The target is a catechol 2,3-dioxygenase-like lactoylglutathione lyase family enzyme from Deinococcus.

Target sequence: MSWTLEVIVVPVTDLDRARTFYADGLGFHVDHDTVRGGQRVIQFTPPGSGCSVVMGSALRPMPPGTLRGMQLVVNDLRAAHAELLARGVPAGDIQVLGGPSPRPATADDDLNFVGFLSFQDPDGNGWTVQQITARP

Starting minibinder: SKLEELQQILKALILIKAELKESFKKNKEKFKRFGIGLEGFKRRRRTALLFVQNQIDEVYNAILKELQ

Here is the predicted structure of the unmutated complex.
């Protein structure tokens, strides 16, 4: 059996606010944004991903703001952190994981595999970003 | 009522599905400008159509439960 994760639903309260965050803040591509009969569905796809993120006026499989466990990967976490902040995304400081406890990164740390940051969307849904420069 | 809300949602989702094919057709050049190849475009269109169809089916089943 070969599986593909195709869709994750992200529960949000304000679709205009969410579109600004995910498209303008995170740089996700808006595949469509369709409104008919008082209902709206938006599909985003992160650049380089085979999985889409879907939101809608009736798409709340859990309370808005409660989604956790979503992780993105970038090649350069310091550049991504700076870009997120410049775009108004309240990204947390870069942490280094893998030791006895998480610690703030210094300029000299090699972040490959172990560098992480977190942010929340406007409803409080949580995302993390890991650096993977090259996979073994 | 809950039934009336579900019926309005169902009607809206059917209209959204009908619009999706034209939306992707009109925006095909935007996908190319984002560097999305033909296969990526086709996948995203297929994902959108199937997802909305699944939502139609779920709402339809919820309507059936309300009528029991």
């Amino acid at each position: 059996m070969s599986w593909t994760l195709e869709v994750i639903v992200v529960p949000v309260t304000d679709l205009d606010r969410a579109r600004t965050f995910y498209a303008d803040g995170l740089g996700f591509h808006v595949d469509h944004d369709t409104v008919r009969g008082g209902q709206r569905v938006i599909q985003f796809t992160p650049p380089g991903s085979g999985c889409s993120v879907v939101m809608g006026s009736a798409l709340r499989p859990m309370p808005p703001g409660t989604l956790r466990g979503m992780q993105l990967v970038v090649n350069d976490l310091r550049a991504a952190h700076a870009e997120l902040l410049a775009r108004g995304v309240p990204a947390g400081d870069i942490q280094v994981l893998g030791g006895p406890s998480p610690r703030p990164a210094t300029a000299d740390d090699d972040l490959n595999f172990v560098g992480f940051l977190s942010f929340q969307d406007p409803d409080g849904n949580g995302w993390t970003v890991q650096q993977i420069t090259a996979r073994p | 009522s809950k039934l009336e809300e579900l019926q309005q949602i169902l009607k809206a989702l059917i209209l959204i599905k009908a619009e999706l094919k034209e939306s992707f057709k009109k925006n095909k050049e935007k996908f190319k400008r984002f560097g999305i190849g033909l296969e990526g475009f086709k996948r995203r269109r297929r994902t959108a159509l199937l997802f909305v169809q699944n939502q139609i089916d779920e709402v339809y089943n919820a309507i059936l439960k309300e009528l029991q």

All structures and binding effects here are computed, and would need experiments to confirm them.

## Candidate 1

With F24→N and F31→L, the binder is predicted to bind more weakly than the start, which remains the incumbent. The two helix 1 phenylalanines cover target H29, D31 and H32, whereas neither new side chain holds a steady contact. Binder F34 and I36 also leave target H29, suggesting that the rings support the packing around them.

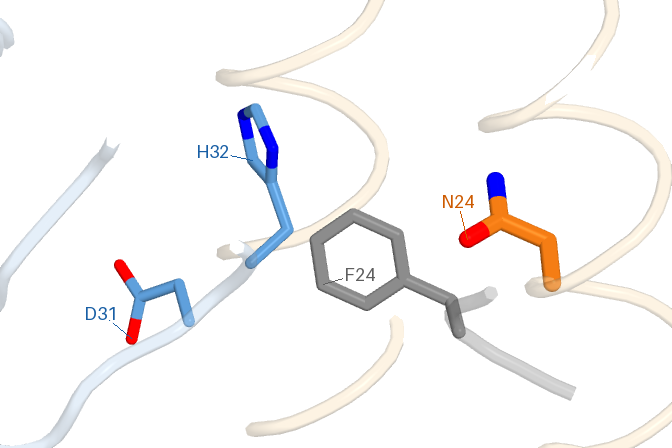
F24→N beside target D31 and H32, with the old side chain gray, the new one orange and target residues blue. Only one of the repeated predictions is pictured each time, with dashes for its possible hydrogen bonds; the description keeps to bonds found in a majority of the models.

## Candidate 2

L20→I with E58→M gives a better predicted binder and a new incumbent. Binder I20 keeps leucine's contact with target H32 and adds T34, perhaps because its branching fits this strand better. Binder position 58 has no stable contact either way, although its contribution cannot be separated out.

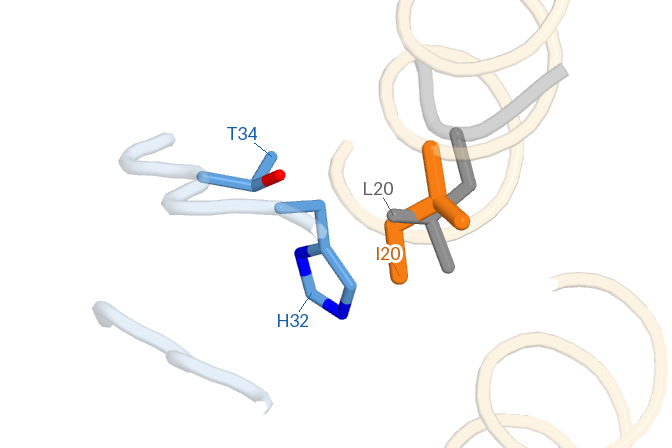
L20→I with target H32 and T34.

## Candidate 3

R44→H and F51→W are predicted to destabilize the complex greatly, and are dropped. Histidine still lies against target D31 and T45, but lacks arginine's salt bridge to the first and hydrogen bond to the second. On the target's hydrophobic patch, tryptophan trades V7 and L59 for V41. Lost charge pairing and altered packing may both contribute.

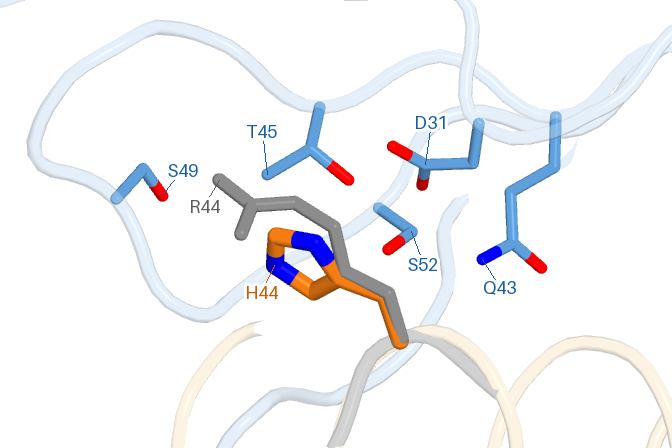
R44→H among target D31, Q43 and T45.

## Candidate 4

The pair I16→L and E19→K makes a poorer predicted binder, so the incumbent stays. Leucine retains isoleucine's contacts and adds target V35. Lysine hydrogen-bonds to the V35 backbone, but puts a positive charge beside target R36, where glutamate forms a salt bridge. That reversal plausibly outweighs the added contacts.

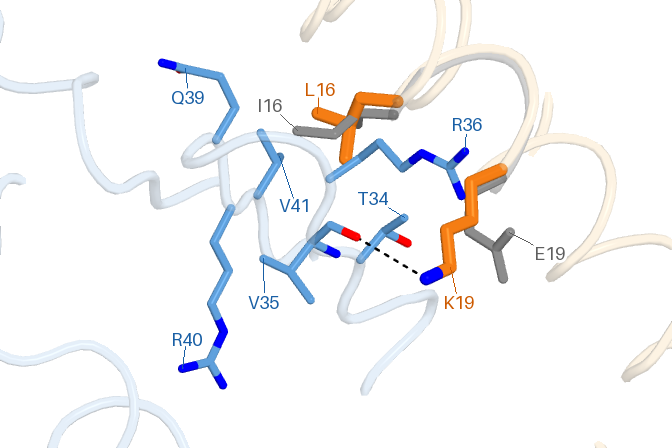
I16→L and E19→K near target T34, V35, R36, Q39 and V41.

## Candidate 5

A12→N and R44→E are predicted to weaken binding and are not kept. Asparagine gains a hydrogen bond to target Q39, and glutamate one to target H29. However, the salt bridge to target D31 gives way to two neighboring negative charges, which probably repel. Binder F31 also loses its hold on target H29 and D31.

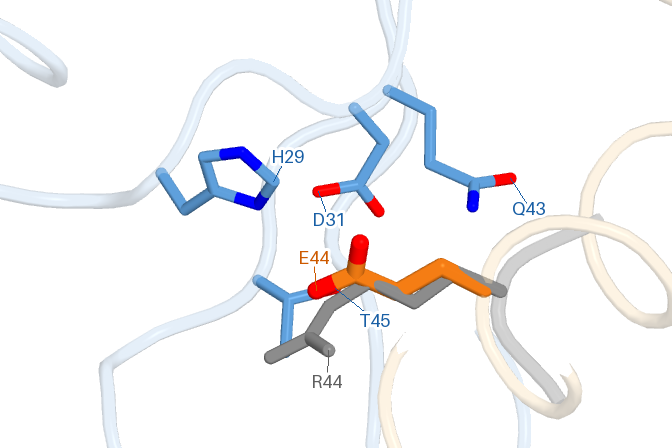
R44→E with target H29, D31, Q43 and T45.

## Candidate 6

Combining A12→W with R44→I is predicted to destabilize the complex, leaving the incumbent in place. Tryptophan spreads across target R36 through Q39, where alanine meets only G37 and Q39. Isoleucine preserves packing against target D31 and T45 but cannot make arginine's side-chain salt bridge or hydrogen bond. Broader packing apparently does not compensate.

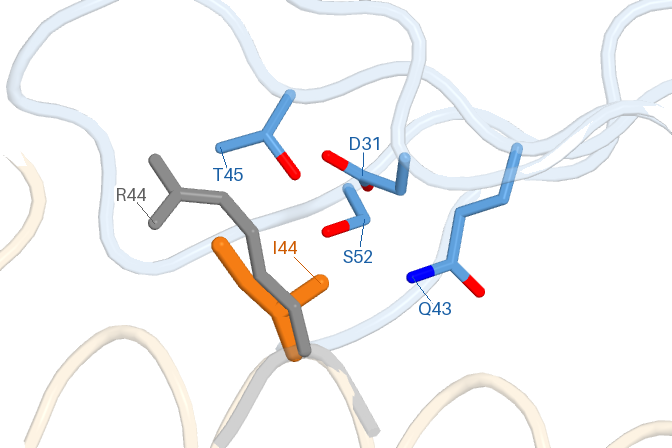
R44→I beside target D31, Q43 and T45.

## Candidate 7

R43→P together with F51→W yields a far poorer predicted binder, which is set aside. Tryptophan this time keeps all of phenylalanine's partners and adds target V41. Proline gives up arginine's contact with target G50 and hydrogen bond to S52. Having no backbone amide hydrogen, it may also disturb helix 2.

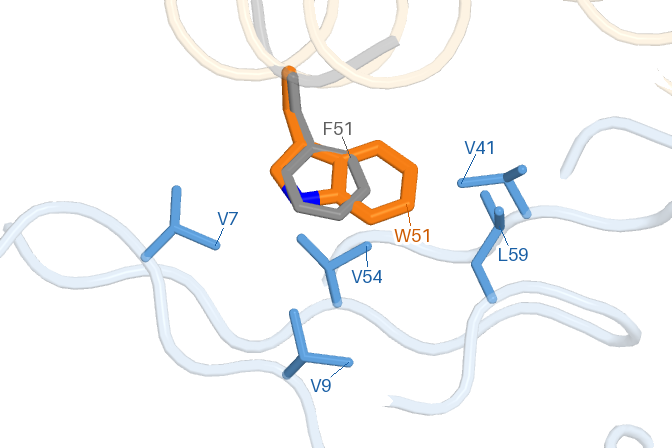
F51→W among target V7, V9, V41, V54 and L59.

## Candidate 8

Carrying F24→N and F51→Y, this candidate is predicted to bind more weakly, and the incumbent stands. Asparagine again fails to replace the ring's contacts with target D31 and H32, while nearby binder I20 loses target H32 and T34. Tyrosine picks up target V41 but leaves V7 and L59; its hydroxyl may suit this nonpolar surface poorly.

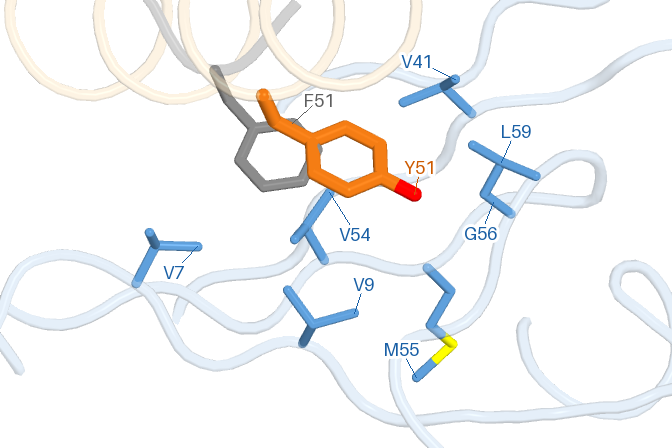
F51→Y with target V7, V9, V41, V54 and L59.

## Candidate 9

A12→E and E19→D are predicted to stabilize the complex, and both enter the incumbent. Binder E12 adds target R36 to alanine's contacts with G37 and Q39. The shorter binder D19 still rests on target T34 and forms the salt bridge to R36. Extra negative charge near that arginine is a plausible benefit, though neither replacement is tested alone.

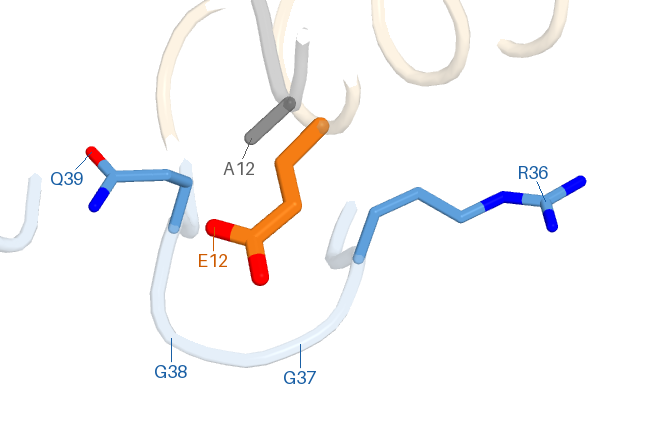
A12→E alongside target R36, G37, G38 and Q39.

## Candidate 10

With F34→D and L50→T, the design is predicted to bind more tightly and becomes the incumbent. Aspartate maintains the contact with target H29 and adds a hydrogen bond that phenylalanine's ring cannot make. Binder position 50 has no persistent target partner before or after, so any effect of threonine is not explained by direct contacts.

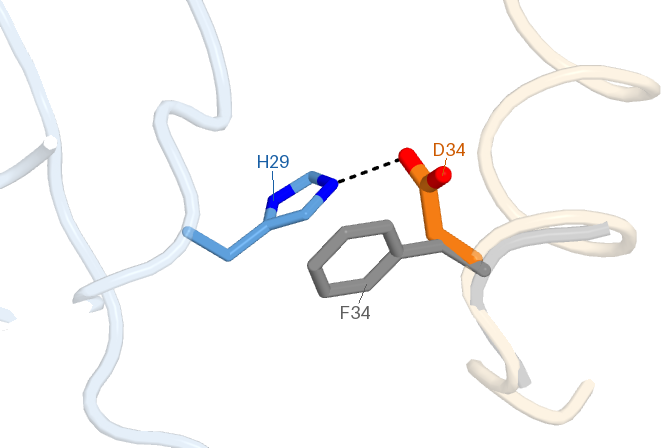
F34→D next to target H29.

## Candidate 11

E12→I plus F31→V produces a much poorer predicted binder, and neither is retained. Isoleucine stays against target R36, G37 and Q39 but lacks glutamate's hydrogen bond to the G38 backbone. Valine, like leucine earlier, loses the ring's contacts with target H29 and D31. Smaller aliphatic side chains seem unable to span that gap.

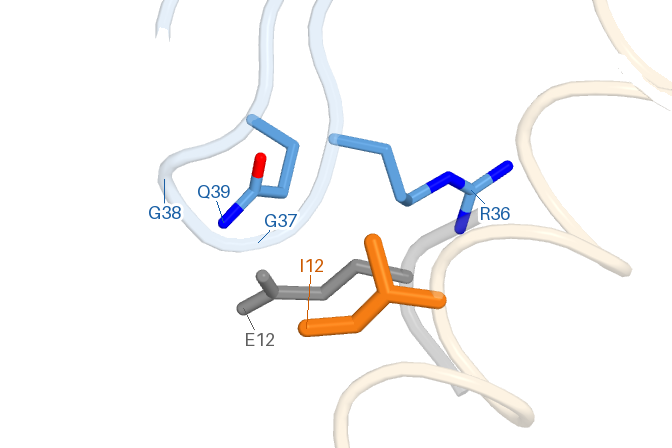
E12→I near target R36, G37, G38 and Q39.

## Candidate 12

D19→S and F51→V leave predicted binding about the same, so the incumbent is kept. Serine offers target R36 a hydrogen bond in place of the salt bridge. Valine loses target V9 but still meets V7, V54 and L59. Each may preserve enough of the original interaction, or their effects may offset.

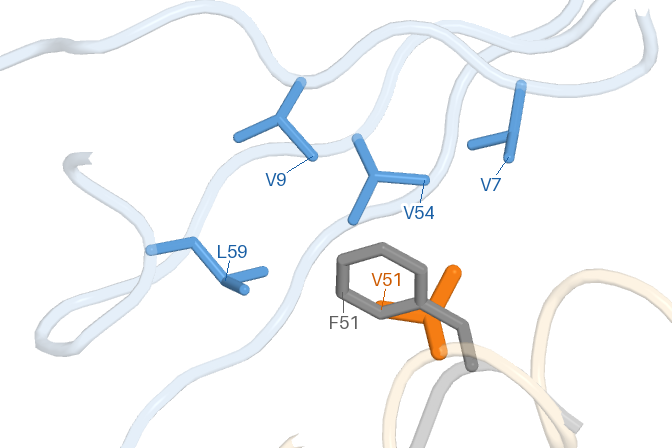
F51→V among target V7, V9, V54 and L59.

## Candidate 13

The replacements D19→I and R44→W are predicted to destabilize the complex severely and are discarded. The binder cannot be placed reliably on the target, so its new contacts are unknown. Neither side chain is charged, making the loss of the salt bridges to target R36 and D31 a reasonable explanation.

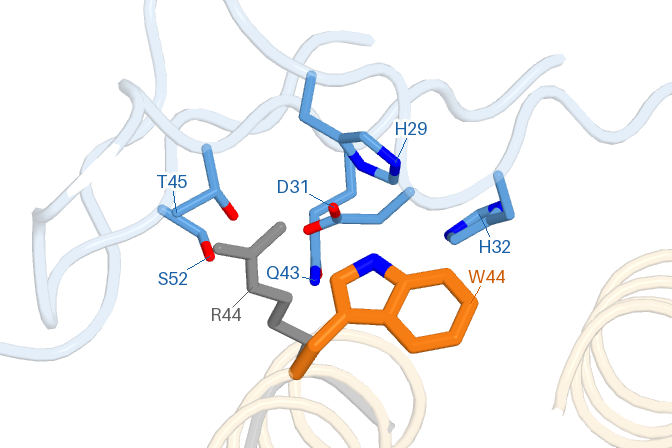
R44→W laid onto the incumbent's pose, near target H29, D31, Q43 and T45.

## Candidate 14

Bearing I20→L and F24→T, the binder is predicted to bind far more weakly, and the incumbent holds. The return to leucine keeps target H32 but gives up T34, and threonine makes no lasting contact where phenylalanine covers target D31 and H32. Binder D19 also loses target T34, consistent with helix 1 loosening along this strand.

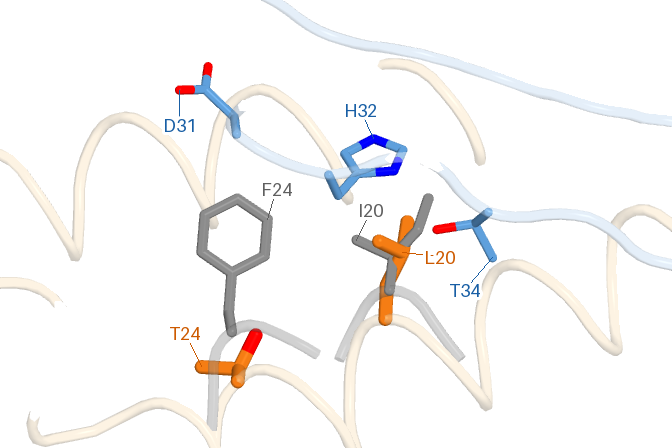
I20→L and F24→T with target D31, H32 and T34.

## Candidate 15

After E12→D and R43→K, predicted binding is essentially unchanged, and neither is adopted. Aspartate stays near target R36 and Q39 but loses G37 and the hydrogen bond to the G38 backbone. Lysine keeps the hydrogen bond to the target G50 backbone, drops the one to S52, and forms a salt bridge with E6, which may balance the losses.

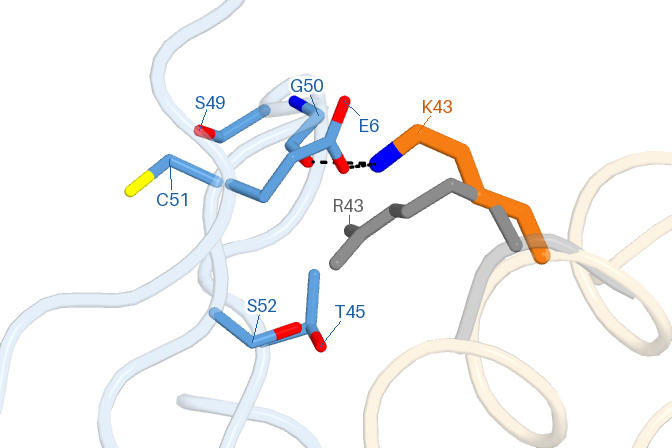
R43→K beside target E6, G50, C51 and S52.

## Candidate 16

E12→Q with I16→F makes a poorer predicted binder and is not carried forward. Glutamine only grazes target R36, abandoning glutamate's contacts along G37 to Q39. Phenylalanine gains target V35 but loses Q39. With binder I9 also leaving target Q39, the larger ring or the missing charge may be unseating this end of helix 1.

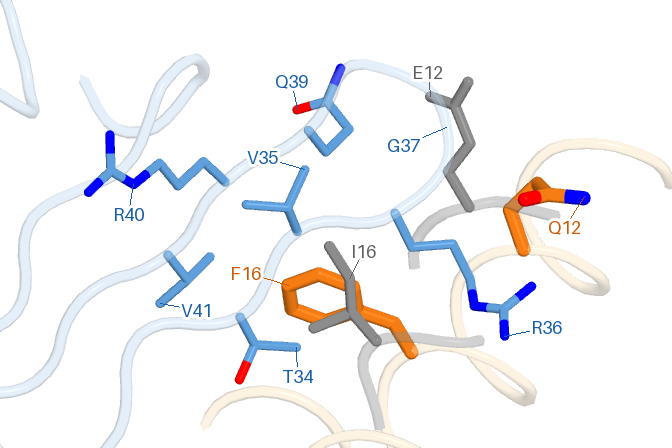
I16→F and E12→Q near target T34, V35, R36, G37, Q39 and V41.

## What the predictions favor

Candidate 10 is the best overall. It carries A12→E, E19→D, L20→I, F34→D, L50→T and E58→M, has a confidently modelled interface, and is predicted to bind far more tightly than the start.

Final sequence: SKLEELQQILKELILIKADIKESFKKNKEKFKRDGIGLEGFKRRRRTALTFVQNQIDMVYNAILKELQ

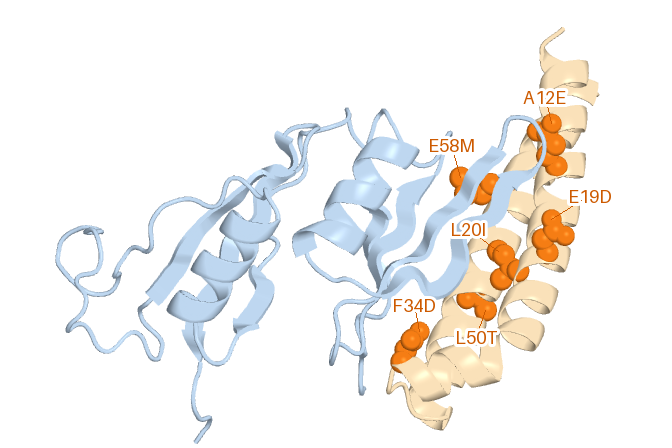
The final complex, with the target pale blue, the binder pale orange and side chains that differ from the start as orange spheres.

Because replacements come in pairs, preferences at single positions are inferences. On binder helix 1, the predictions favor phenylalanines at 24 and 31 over target H29, D31 and H32, with isoleucines at 16 and 20 around target T34. Acidic side chains at binder 12 and 19 suit target R36, though serine at 19 appears tolerable. Aspartate at binder 34 supplies a hydrogen bond to target H29.

On helix 2, they favor arginine at 44 opposite target D31, arginine or lysine at 43 near target E6 and G50, and phenylalanine or valine at 51 against target V7, V54 and L59.

The changes to avoid are those found in poorer predicted binders: smaller residues at binder 24 or 31, a positive charge at 19, loss of arginine at 44, proline at 43, and tryptophan or tyrosine at 51.